# An antibody Fv against a Nif11 domain-containing protein

The antibody covers a largely helical surface of its target, a Nif11 domain-containing protein. A central helix presents glutamate, arginine and glutamine side chains, next to a nonpolar patch of methionine, leucine and proline. All structures and binding effects described here are inferred by computation, not observed experimentally.

Target sequence: MSQEQECRFVERVLNARLRQVGQQISAAEVESLLALSEIQRLIQMGYQFCDRLQQFASSQQRPPLDCLGEVALSCGMPADLGIAAYETLTAPRPHSIP

Starting design: VH: QVQLVQSGAEVKKPGASVKVSCKGSGYTFTSSNMHWVRQAPGQRLEWIGEILPYRLITYYNQKFKGRVTLTVDISASTAYMELSSLRSEDTAVYYCAREEYDFGGNYYLDVWGQGTLVTVSS VL: DVVMTQSPLSLPVTPGEPASISCRSSQSVVNLFGNDTLNWYLQKPGQSPQLLIYGASNRASGVPDRFSGSGSGTDFTLKISRVEAEDVGVYYCMQSKHLPLTFGQGTKVEIK

Backbone model:
């Protein structure tokens, strides 16, 4: 569970940056990078953002999505990083059976 | 106020082990990674390794070839560095240092402990 | 390992005069976000290192504005516009892009 979510997070963040220079990275390439400390720090930052967001949203009695911009700004997190963390590192959304 | 307070000086014989403690206060212990750096007399600062207490992940300088172990006790807000198979060239001041991260991918060591002198003599 | 090379290694200065310290890395220290991961520390006599500059050019909290950092990629400079007696000690650059983290040799600044 966590490694697949972590790969999706890293892939999304790196591709947002690489797109600026006409490049992209595959999920397999991301998996090979997970041992790098820079990538592990990125993942740790993502989880810590989600924890801060959950704590703040609970204290305000508001949905986490409504608080995301405030929390990202308060900790100097780029908004796309915060959105990527929330959407990939939290529990999967429920979905309908076909 | 953020502080890192280390255990006291140690005198060891070659082949022994030493375990240095570093107690953090004034911040949430798991919110920052902890680094260990040493300085032998007259030498430059040398990075030993780091521990990411949120995920319990460690990275080591290969120079120490598996002689170093970094651990944490989160409930005590304390990091530990254990160095085994001590040699005379391991005589140094050992520092713990807290990582600060600016969410732009930069990180640096913003708060340092007072240092622990480890003397290895035969 | 990334080699960090400082110049000069010894820098005697007259109080009130400027000082400049160079740091060069053997590889780029630019991170995934395009930011330089070059930091400067001062170790005063008998003390632990203290952070002066992070990210090449940002002063740490409480650091006087006479300290400034510049440079990018592999070539960085720390400047002290007017050296004071409290500025004596050994200055180190450190890179945090590559493991192991590596420091320069140090530049000893002393009053002559």
């Amino acid at each position: 569970m966590s490694q697949e979510q972590e790969c999706r997070f890293v892939e999304r963040v790196l591709n947002a940056r690489l797109r600026q220079v006409g490049q992209q990275i595959s999920a397999a390439e991301v998996e090979s990078l997970l041992a790098l400390s820079e990538i592990q720090r990125l993942i740790q930052m993502g989880y810590q953002f989600c924890d801060r967001l959950q704590q703040f949203a609970s204290s305000q009695q508001r949905p986490p999505l409504d608080c995301l911009g405030e929390v990202a700004l308060s900790c100097g997190m780029p908004a796309d990083l915060g959105i990527a963390a929330y959407e990939t590192l939290t529990a999967p959304r429920p979905h309908s059976i076909p | 106020q953020v502080q890192l307070v280390q255990s006291g000086a140690e005198v060891k014989k070659p082949g022994a082990s030493v375990k240095v403690s570093c107690k953090g206060s004034g911040y949430t212990f798991t919110s920052s990674n902890m680094h260990w750096v040493r300085q032998a007399p007259g030498q430059r600062l040398e990075w030993i390794g780091e521990i990411l207490p949120y995920r319990l992940i460690t990275y080591y300088n290969q120079k120490f070839k598996g002689r170093v172990t970094l651990t944490v006790d989160i409930s005590a807000s304390t990091a530990y560095m254990e160095l085994s198979s001590l040699r005379s060239e391991d005589t140094a001041v050992y520092y713990c240092a807290r990582e600060e991260y600016d969410f732009g991918g930069n990180y640096y060591l913003d708060v340092w402990g007072q240092g622990t002198l480890v003397t290895v003599s035969s | 390992d990334v080699v960090m090379t400082q110049s000069p290694l010894s820098l005697p200065v007259t109080p009130g005069e400027p000082a400049s310290i160079s740091c060069r890395s053997s590889q780029s220290v630019v991170n995934l976000f395009g930011n330089d991961t070059l930091n400067w520390y001062l170790q005063k006599p008998g003390q632990s290192p203290q952070l002066l500059i992070y990210g090449a050019s940002n002063r740490a909290s409480g650091v006087p504005d006479r300290f400034s950092g510049s440079g990018s990629g592999t070539d960085f400079t720390l400047k002290i516009s007017r050296v004071e007696a409290e500025d004596v000690g050994v200055y180190y650059c450190m890179q945090s892009k590559h493991l192991p983290l590596t420091f320069g040799q140090g530049t000893k600044v002393e009053i002559k």

Numbering is sequential along each chain and follows no antibody convention. At the start, heavy-chain E50 and E99 form salt bridges with target R41, and light-chain K97 pairs with target E38.

## The loops around the central helix

Variant 1 combines heavy-chain Y101->S in CDR-H3 with light-chain F33->L in CDR-L1. The tyrosine rests on target R41 and M45, and the phenylalanine on target V13, R17 and L81. This variant is expected to bind more strongly than the start and becomes the best design so far. The pose shifts: the serine only grazes target Q48, while the leucine meets target M45 and L81. Heavy-chain F103 gains target Q48 and F49, and heavy-chain Y59 gains target L36. Smaller side chains may let the loops settle better, although neither substitution can be credited alone.

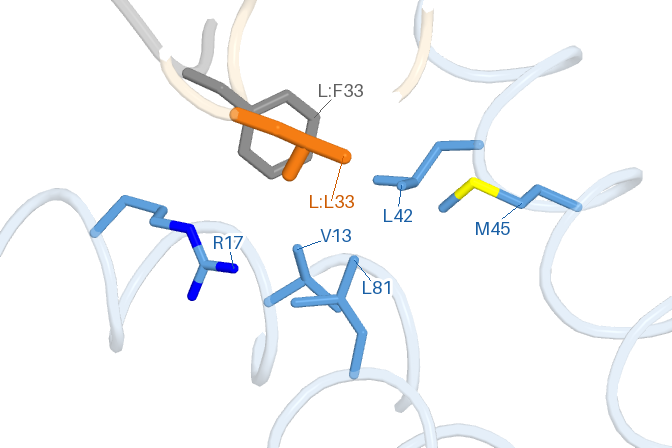
Light-chain F33->L, with the old side chain gray, the new one orange, and target V13, R17, L42, M45 and L81 blue. These views use one predicted model apiece and draw its polar contacts as dashes; the text follows the consensus of the predictions, so the two can differ.

Variant 2 makes heavy-chain S31->I in CDR-H1, where the serine brushes target Q44 and Q48. The substitution makes the modelled antibody bind worse, and serine stays. The new residue's backbone hydrogen-bonds to target Q48, but its side chain gains no packing. A β-branched residue may suit this loop poorly, though the contacts do not explain the loss.

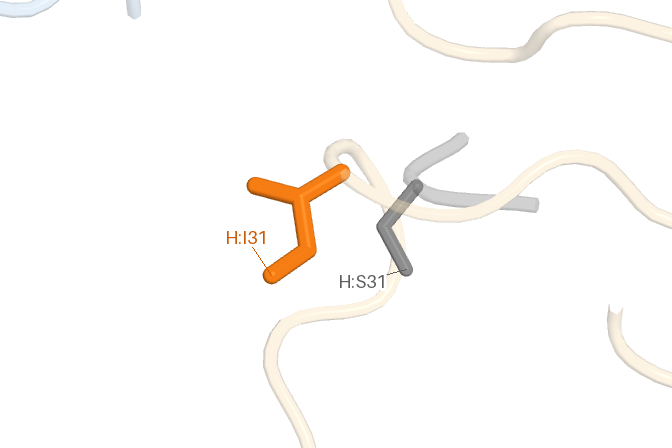
Heavy-chain S31->I, with no target residue near enough to draw.

Variant 3 carries heavy-chain R55->K in CDR-H2. The arginine forms a salt bridge with target E6 and a hydrogen bond with target Q40. With lysine in place, predicted binding goes up, and the substitution is carried forward. Lysine keeps both interactions and lies against target P94, while heavy-chain Y54 gains contact with target Y47. The slimmer cation may supply the same charge while leaving its neighbour more room.

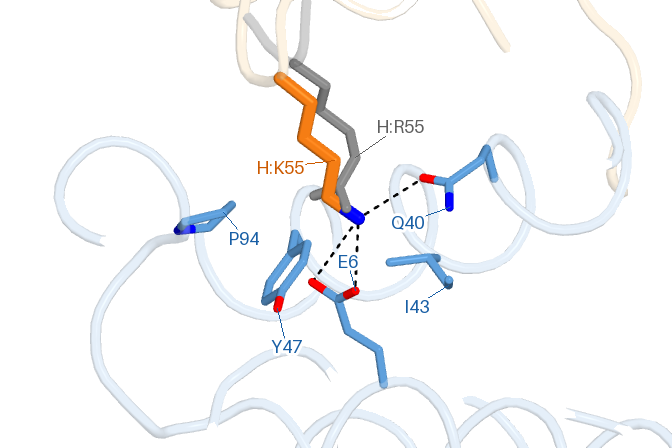
Heavy-chain R55->K with target E6, Q40, Y47 and P94.

Variant 4 pairs heavy-chain Y54->F in CDR-H2 with light-chain K97->R in CDR-L3. The tyrosine lies against target Q44, Y47 and P94, and the lysine pairs with target E38. Computed binding is essentially unaltered, and neither substitution is kept. Phenylalanine retains target Q44 and Y47, and arginine retains the salt bridge, so the pair probably preserves the chemistry that matters.

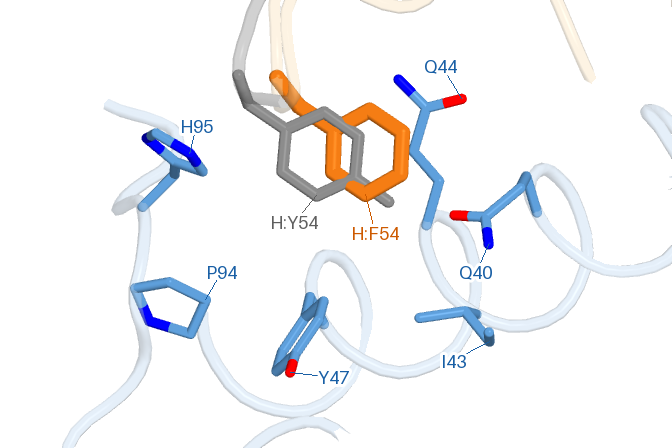
Heavy-chain Y54->F with target Q44, Y47, P94 and their neighbours.

Variant 5 joins heavy-chain N33->Q in CDR-H1 to light-chain K97->Y. The asparagine hydrogen-bonds to target Q44, and the lysine offsets the charge of target E38. In the prediction the pair seems to hurt binding, and it is set aside. Glutamine keeps the hydrogen bond, but tyrosine merely leans on target E38, which also loses its hydrogen bond to the backbone of light-chain L32. Depriving this carboxylate of partners is a plausible cause, though the longer glutamine may contribute.

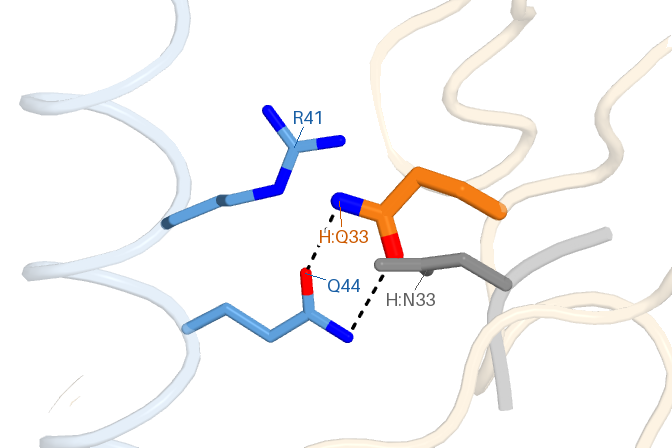
Heavy-chain N33->Q beside target R41 and Q44.

## The surface around target R41, M45 and Q48

Variant 6 makes heavy-chain S101->L, replacing the serine that scarcely reaches target Q48. It is expected to show stronger binding than the best design so far and takes its place. Leucine nestles against target R41, Q44 and M45. Its nonpolar side chain probably fills space that serine leaves open, covering the methionine and the aliphatic stems of the polar residues.

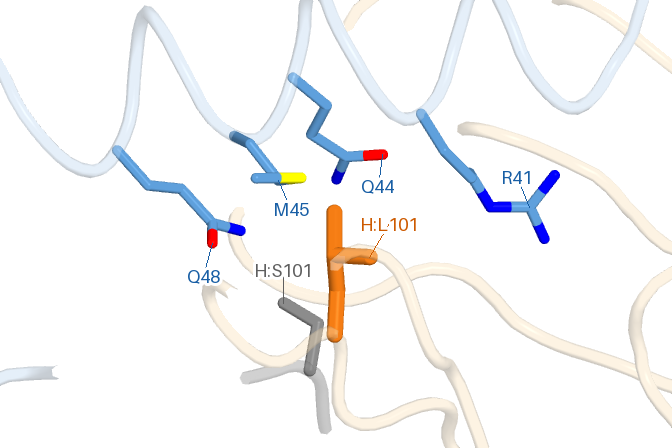
Heavy-chain S101->L with target R41, Q44, M45 and Q48.

Variant 7 introduces light-chain L33->K, where the leucine sits against target M45 and L81. This makes the antibody bind far worse by prediction, and leucine is retained. The complex cannot be modelled reliably, so no contacts can be assigned to the lysine. A likely cause is the cost of placing a charge against a nonpolar patch that accommodates leucine or phenylalanine.

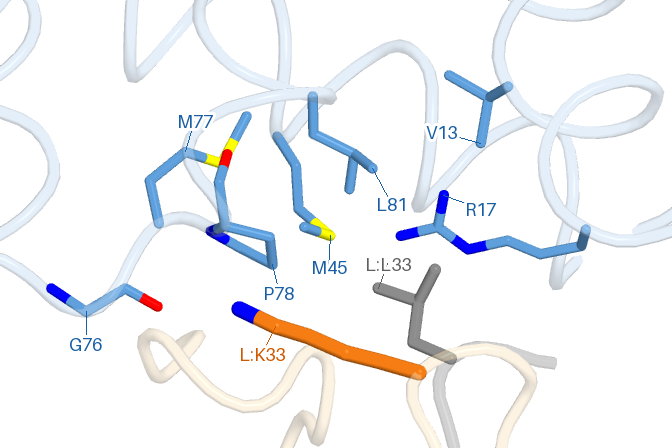
Light-chain L33->K laid onto the earlier design's pose, near target V13, R17, M45, M77 and L81.

Variant 8 combines heavy-chain L101->V with light-chain L32->Y in CDR-L1. The heavy-chain leucine covers target R41, Q44 and M45; the light-chain leucine touches target L14 and E38 and hydrogen-bonds to the latter through its backbone. When both are replaced, predicted binding drops sharply, so both leucines stay. Valine contacts target Q48 instead, while tyrosine touches target E38 and L42 without the hydrogen bond. Light-chain L33 also loses target M45, and heavy-chain Y54 loses target Y47. Disrupted packing along the helix probably matters, but the two effects cannot be separated.

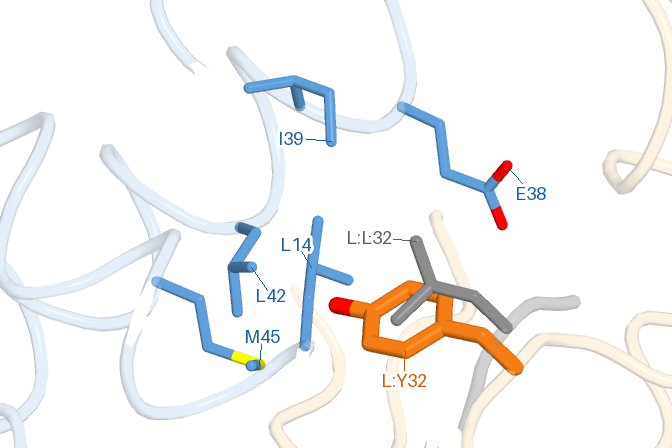
Light-chain L32->Y with target L14, E38, I39, L42 and M45.

Variant 9 carries heavy-chain S31->M, at the serine that skims target Q44 and Q48. The computed result is about the same binding, and serine remains. Methionine makes only glancing contact with target Q44, Q48 and D51, presumably burying too little surface to help. Its flexibility may explain why it is tolerated where isoleucine is not.

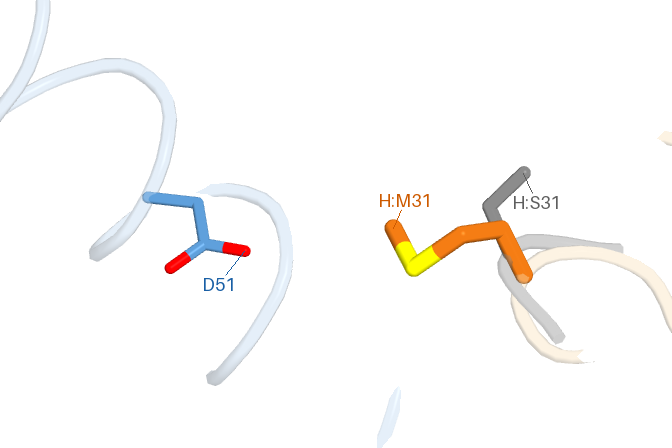
Heavy-chain S31->M near target D51.

Variant 10 changes CDR-H3 with heavy-chain L101->D and G105->Y. The leucine rests on target R41, Q44 and M45, and the glycine just reaches M45. The pair appears to hurt modelled binding severely and is dropped. Aspartate trades the leucine's packing for a hydrogen bond to target Q48, and tyrosine finds no stable partner. Gains elsewhere, including a hydrogen bond from heavy-chain E50 to target S37, do not compensate. Lost nonpolar cover is a likely cause, although the tyrosine may share responsibility.

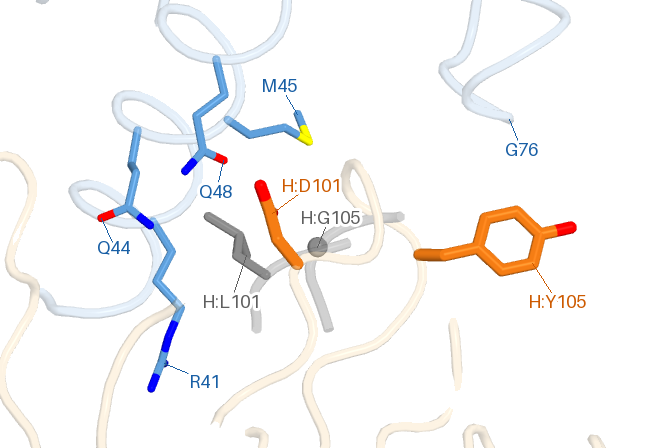
Heavy-chain L101->D and G105->Y with target R41, Q44, M45, Q48 and G76.

Variant 11 makes heavy-chain G105->P and Y107->R, both in CDR-H3. The glycine grazes target M45, and the tyrosine lies against target R41. This variant is predicted to bind more weakly than the best design so far and is not kept. Proline makes no lasting contact, and light-chain L33 loses target M45. Arginine hydrogen-bonds to target S37 but presses against the like charge of target R41. Repulsion, a constrained loop or both could account for the result.

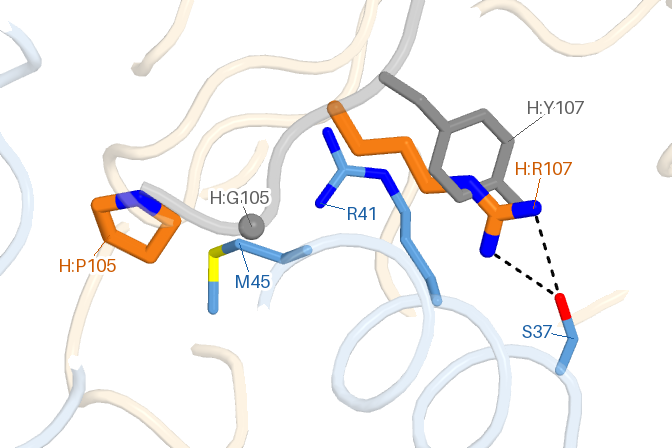
Heavy-chain Y107->R and G105->P with target S37, R41 and M45.

## The CDR-H2 edge and the CDR-H3 glycines

Variant 12 introduces heavy-chain Y59->F in CDR-H2. The tyrosine lies along target A35, L36 and S37 and hydrogen-bonds to the A35 backbone. The modelled antibody binds much as before, and tyrosine stays. Phenylalanine loses target A35 but still covers L36 and S37, suggesting that the hydroxyl adds little, perhaps because water can serve the same backbone group.

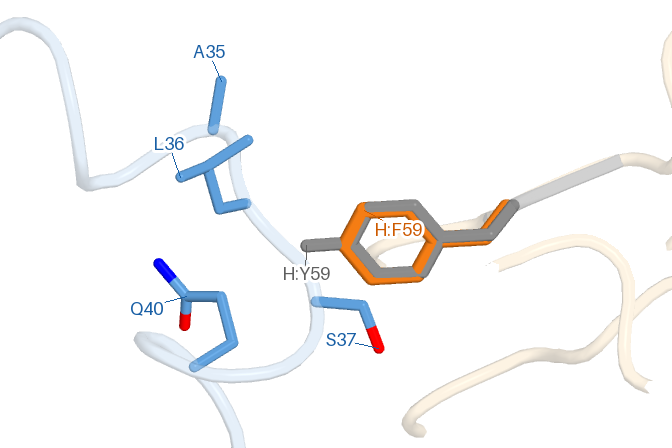
Heavy-chain Y59->F with target A35, L36, S37 and Q40.

Variant 13 makes heavy-chain G105->M, at the glycine that lightly touches target M45. With this substitution, predicted binding stays roughly flat, and glycine is retained. Methionine reaches target E38, L42 and M45, and light-chain K97 adds packing against target E38, but light-chain L32 loses target L14. The gains and the loss may cancel.

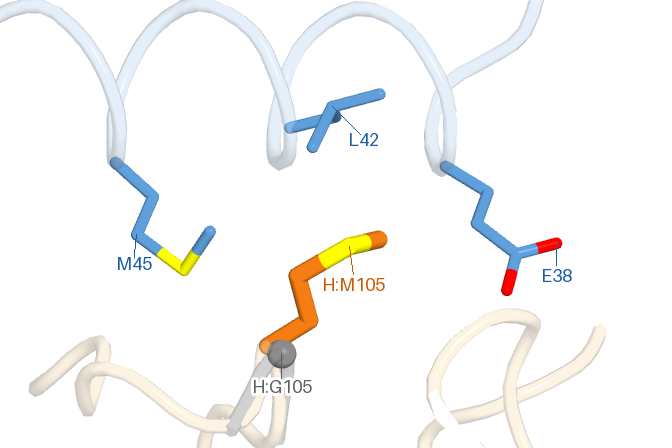
Heavy-chain G105->M with target E38, L42 and M45.

Variant 14 carries heavy-chain G104->H, at the adjacent glycine, which also brushes target M45. Computation gives essentially unchanged binding, and the substitution is not adopted. Histidine rests on target G76, and light-chain L33 gains target L42. The site seems to have room for a ring, but contact with this target loop may be too shallow to help.

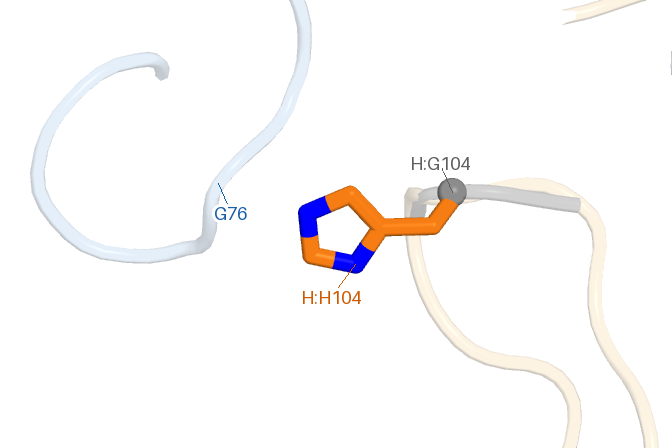
Heavy-chain G104->H beside target G76.

## CDR-L1 at target E38, with heavy-chain sites along the helix

Variant 15 combines light-chain N31->R and L32->I. The asparagine hardly reaches target E38, while the leucine contacts target L14 and E38 and forms a backbone hydrogen bond to the latter. The pair seems to weaken computed binding and is set aside. Arginine lies against target E38 without forming a salt bridge, and isoleucine keeps the leucine's contacts. New hydrogen bonds appear elsewhere, including one from heavy-chain H35 to target R41, so the contacts leave the decline unexplained.

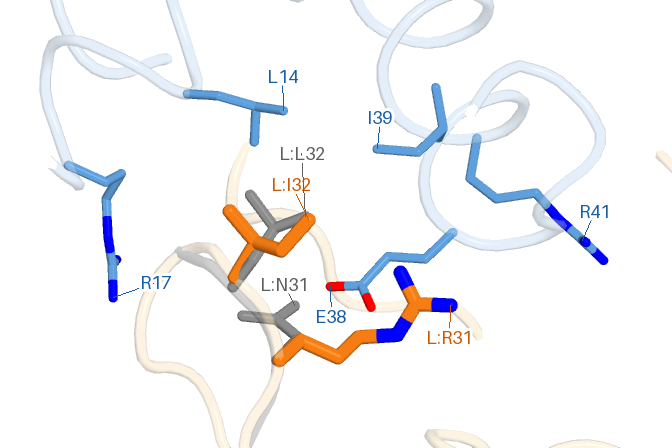
Light-chain L32->I and N31->R with target L14, R17, E38, I39 and R41.

Variant 16 pairs heavy-chain H35->F in CDR-H1 with light-chain L32->V. The histidine sits at the fringe of target R41, and the leucine engages target L14 and E38. Binding is expected to be weaker than in the best design so far, which stands. Phenylalanine has no persistent target contact, while valine preserves the leucine's partners and backbone hydrogen bond. Losing a polar group near target R41 or shortening the leucine could be costly, but the contacts establish neither.

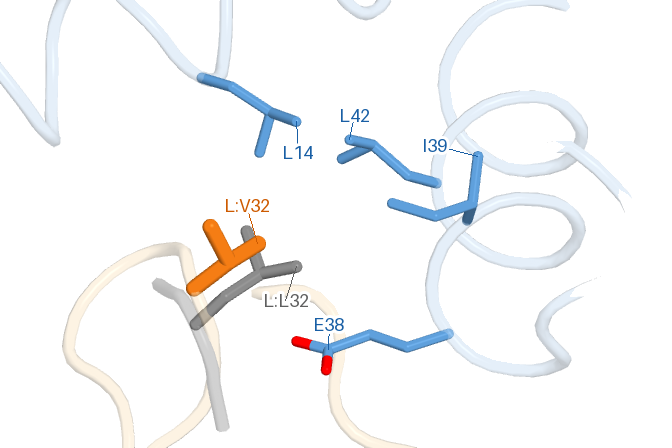
Light-chain L32->V with target L14, E38, I39 and L42.

Variant 17 combines heavy-chain Y54->F with light-chain N31->R. The tyrosine rests on target Q44 and Y47, and the asparagine grazes target E38. Together the substitutions make the modelled antibody bind worse, and neither is kept. Phenylalanine adds target M1 and arginine leans on target E38, but light-chain L33 loses target M45 and light-chain L99 loses target S37. These losses may explain the result. Light-chain N31->R occurs in two variants predicted to be weaker, which casts suspicion on it without isolating it.

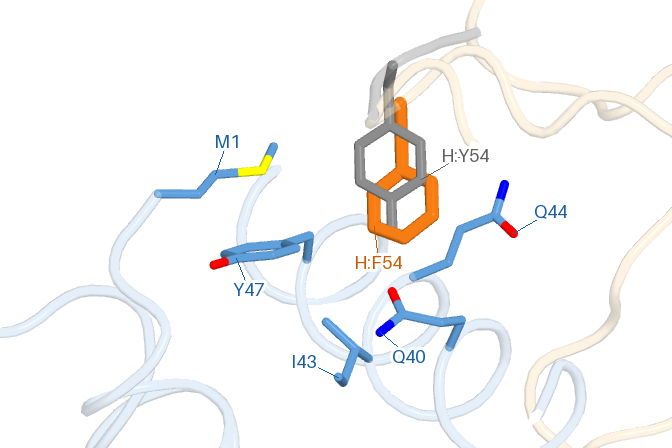
Heavy-chain Y54->F with target M1, Q40, I43, Q44 and Y47.

## The interface as a whole

The best design overall is variant 6, which differs from the start by heavy-chain R55->K, heavy-chain Y101->L (by way of serine) and light-chain F33->L. It is predicted to bind far better than the start, and its interface is modelled with confidence.

Final design: VH: QVQLVQSGAEVKKPGASVKVSCKGSGYTFTSSNMHWVRQAPGQRLEWIGEILPYKLITYYNQKFKGRVTLTVDISASTAYMELSSLRSEDTAVYYCAREELDFGGNYYLDVWGQGTLVTVSS VL: DVVMTQSPLSLPVTPGEPASISCRSSQSVVNLLGNDTLNWYLQKPGQSPQLLIYGASNRASGVPDRFSGSGSGTDFTLKISRVEAEDVGVYYCMQSKHLPLTFGQGTKVEIK

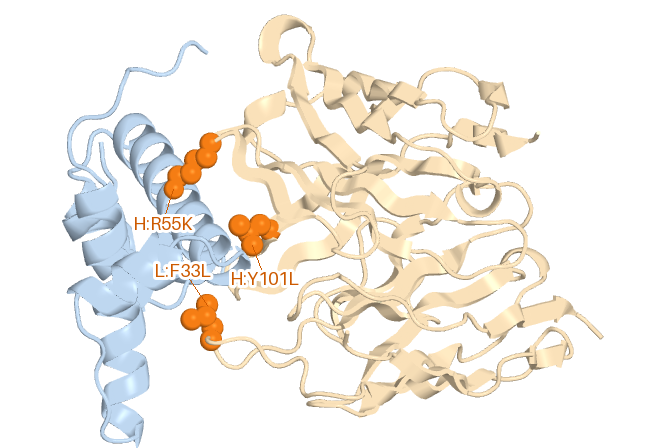
The whole final complex, with the target pale blue, the antibody pale orange and side chains that differ from the start as orange spheres.

The predictions favor a binder that answers the target's charges. Acidic heavy-chain E50 and E99 meet target R41, and a cation at light-chain 97 meets target E38. At heavy-chain 55, lysine is preferred to arginine for target E6 and Q40. Heavy-chain N33 adds a hydrogen bond to target Q44.

Around target M45, the predictions favor medium-sized nonpolar side chains, with leucine at heavy-chain 101 and light-chain 33. Light-chain L32 covers target L14 while its backbone engages target E38. Aromatic residues complete the interface: heavy-chain Y54 on target Q44 and Y47, heavy-chain Y59 on target A35 to S37, and heavy-chain Y107 on target R41. Heavy-chain F103 spans target Q48, F49, R52, C75 and M77, although it is never varied, and neither are the two heavy-chain glutamates.

The predictions disfavor lysine at light-chain 33 and isoleucine at heavy-chain 31. Less directly, paired substitutions argue against aspartate or valine at heavy-chain 101, a cation at heavy-chain 107, loss of the charge at light-chain 97, and the replacements tried at light-chain 31 and 32. Larger side chains at heavy-chain 104 and 105 can add contacts but bring no predicted gain.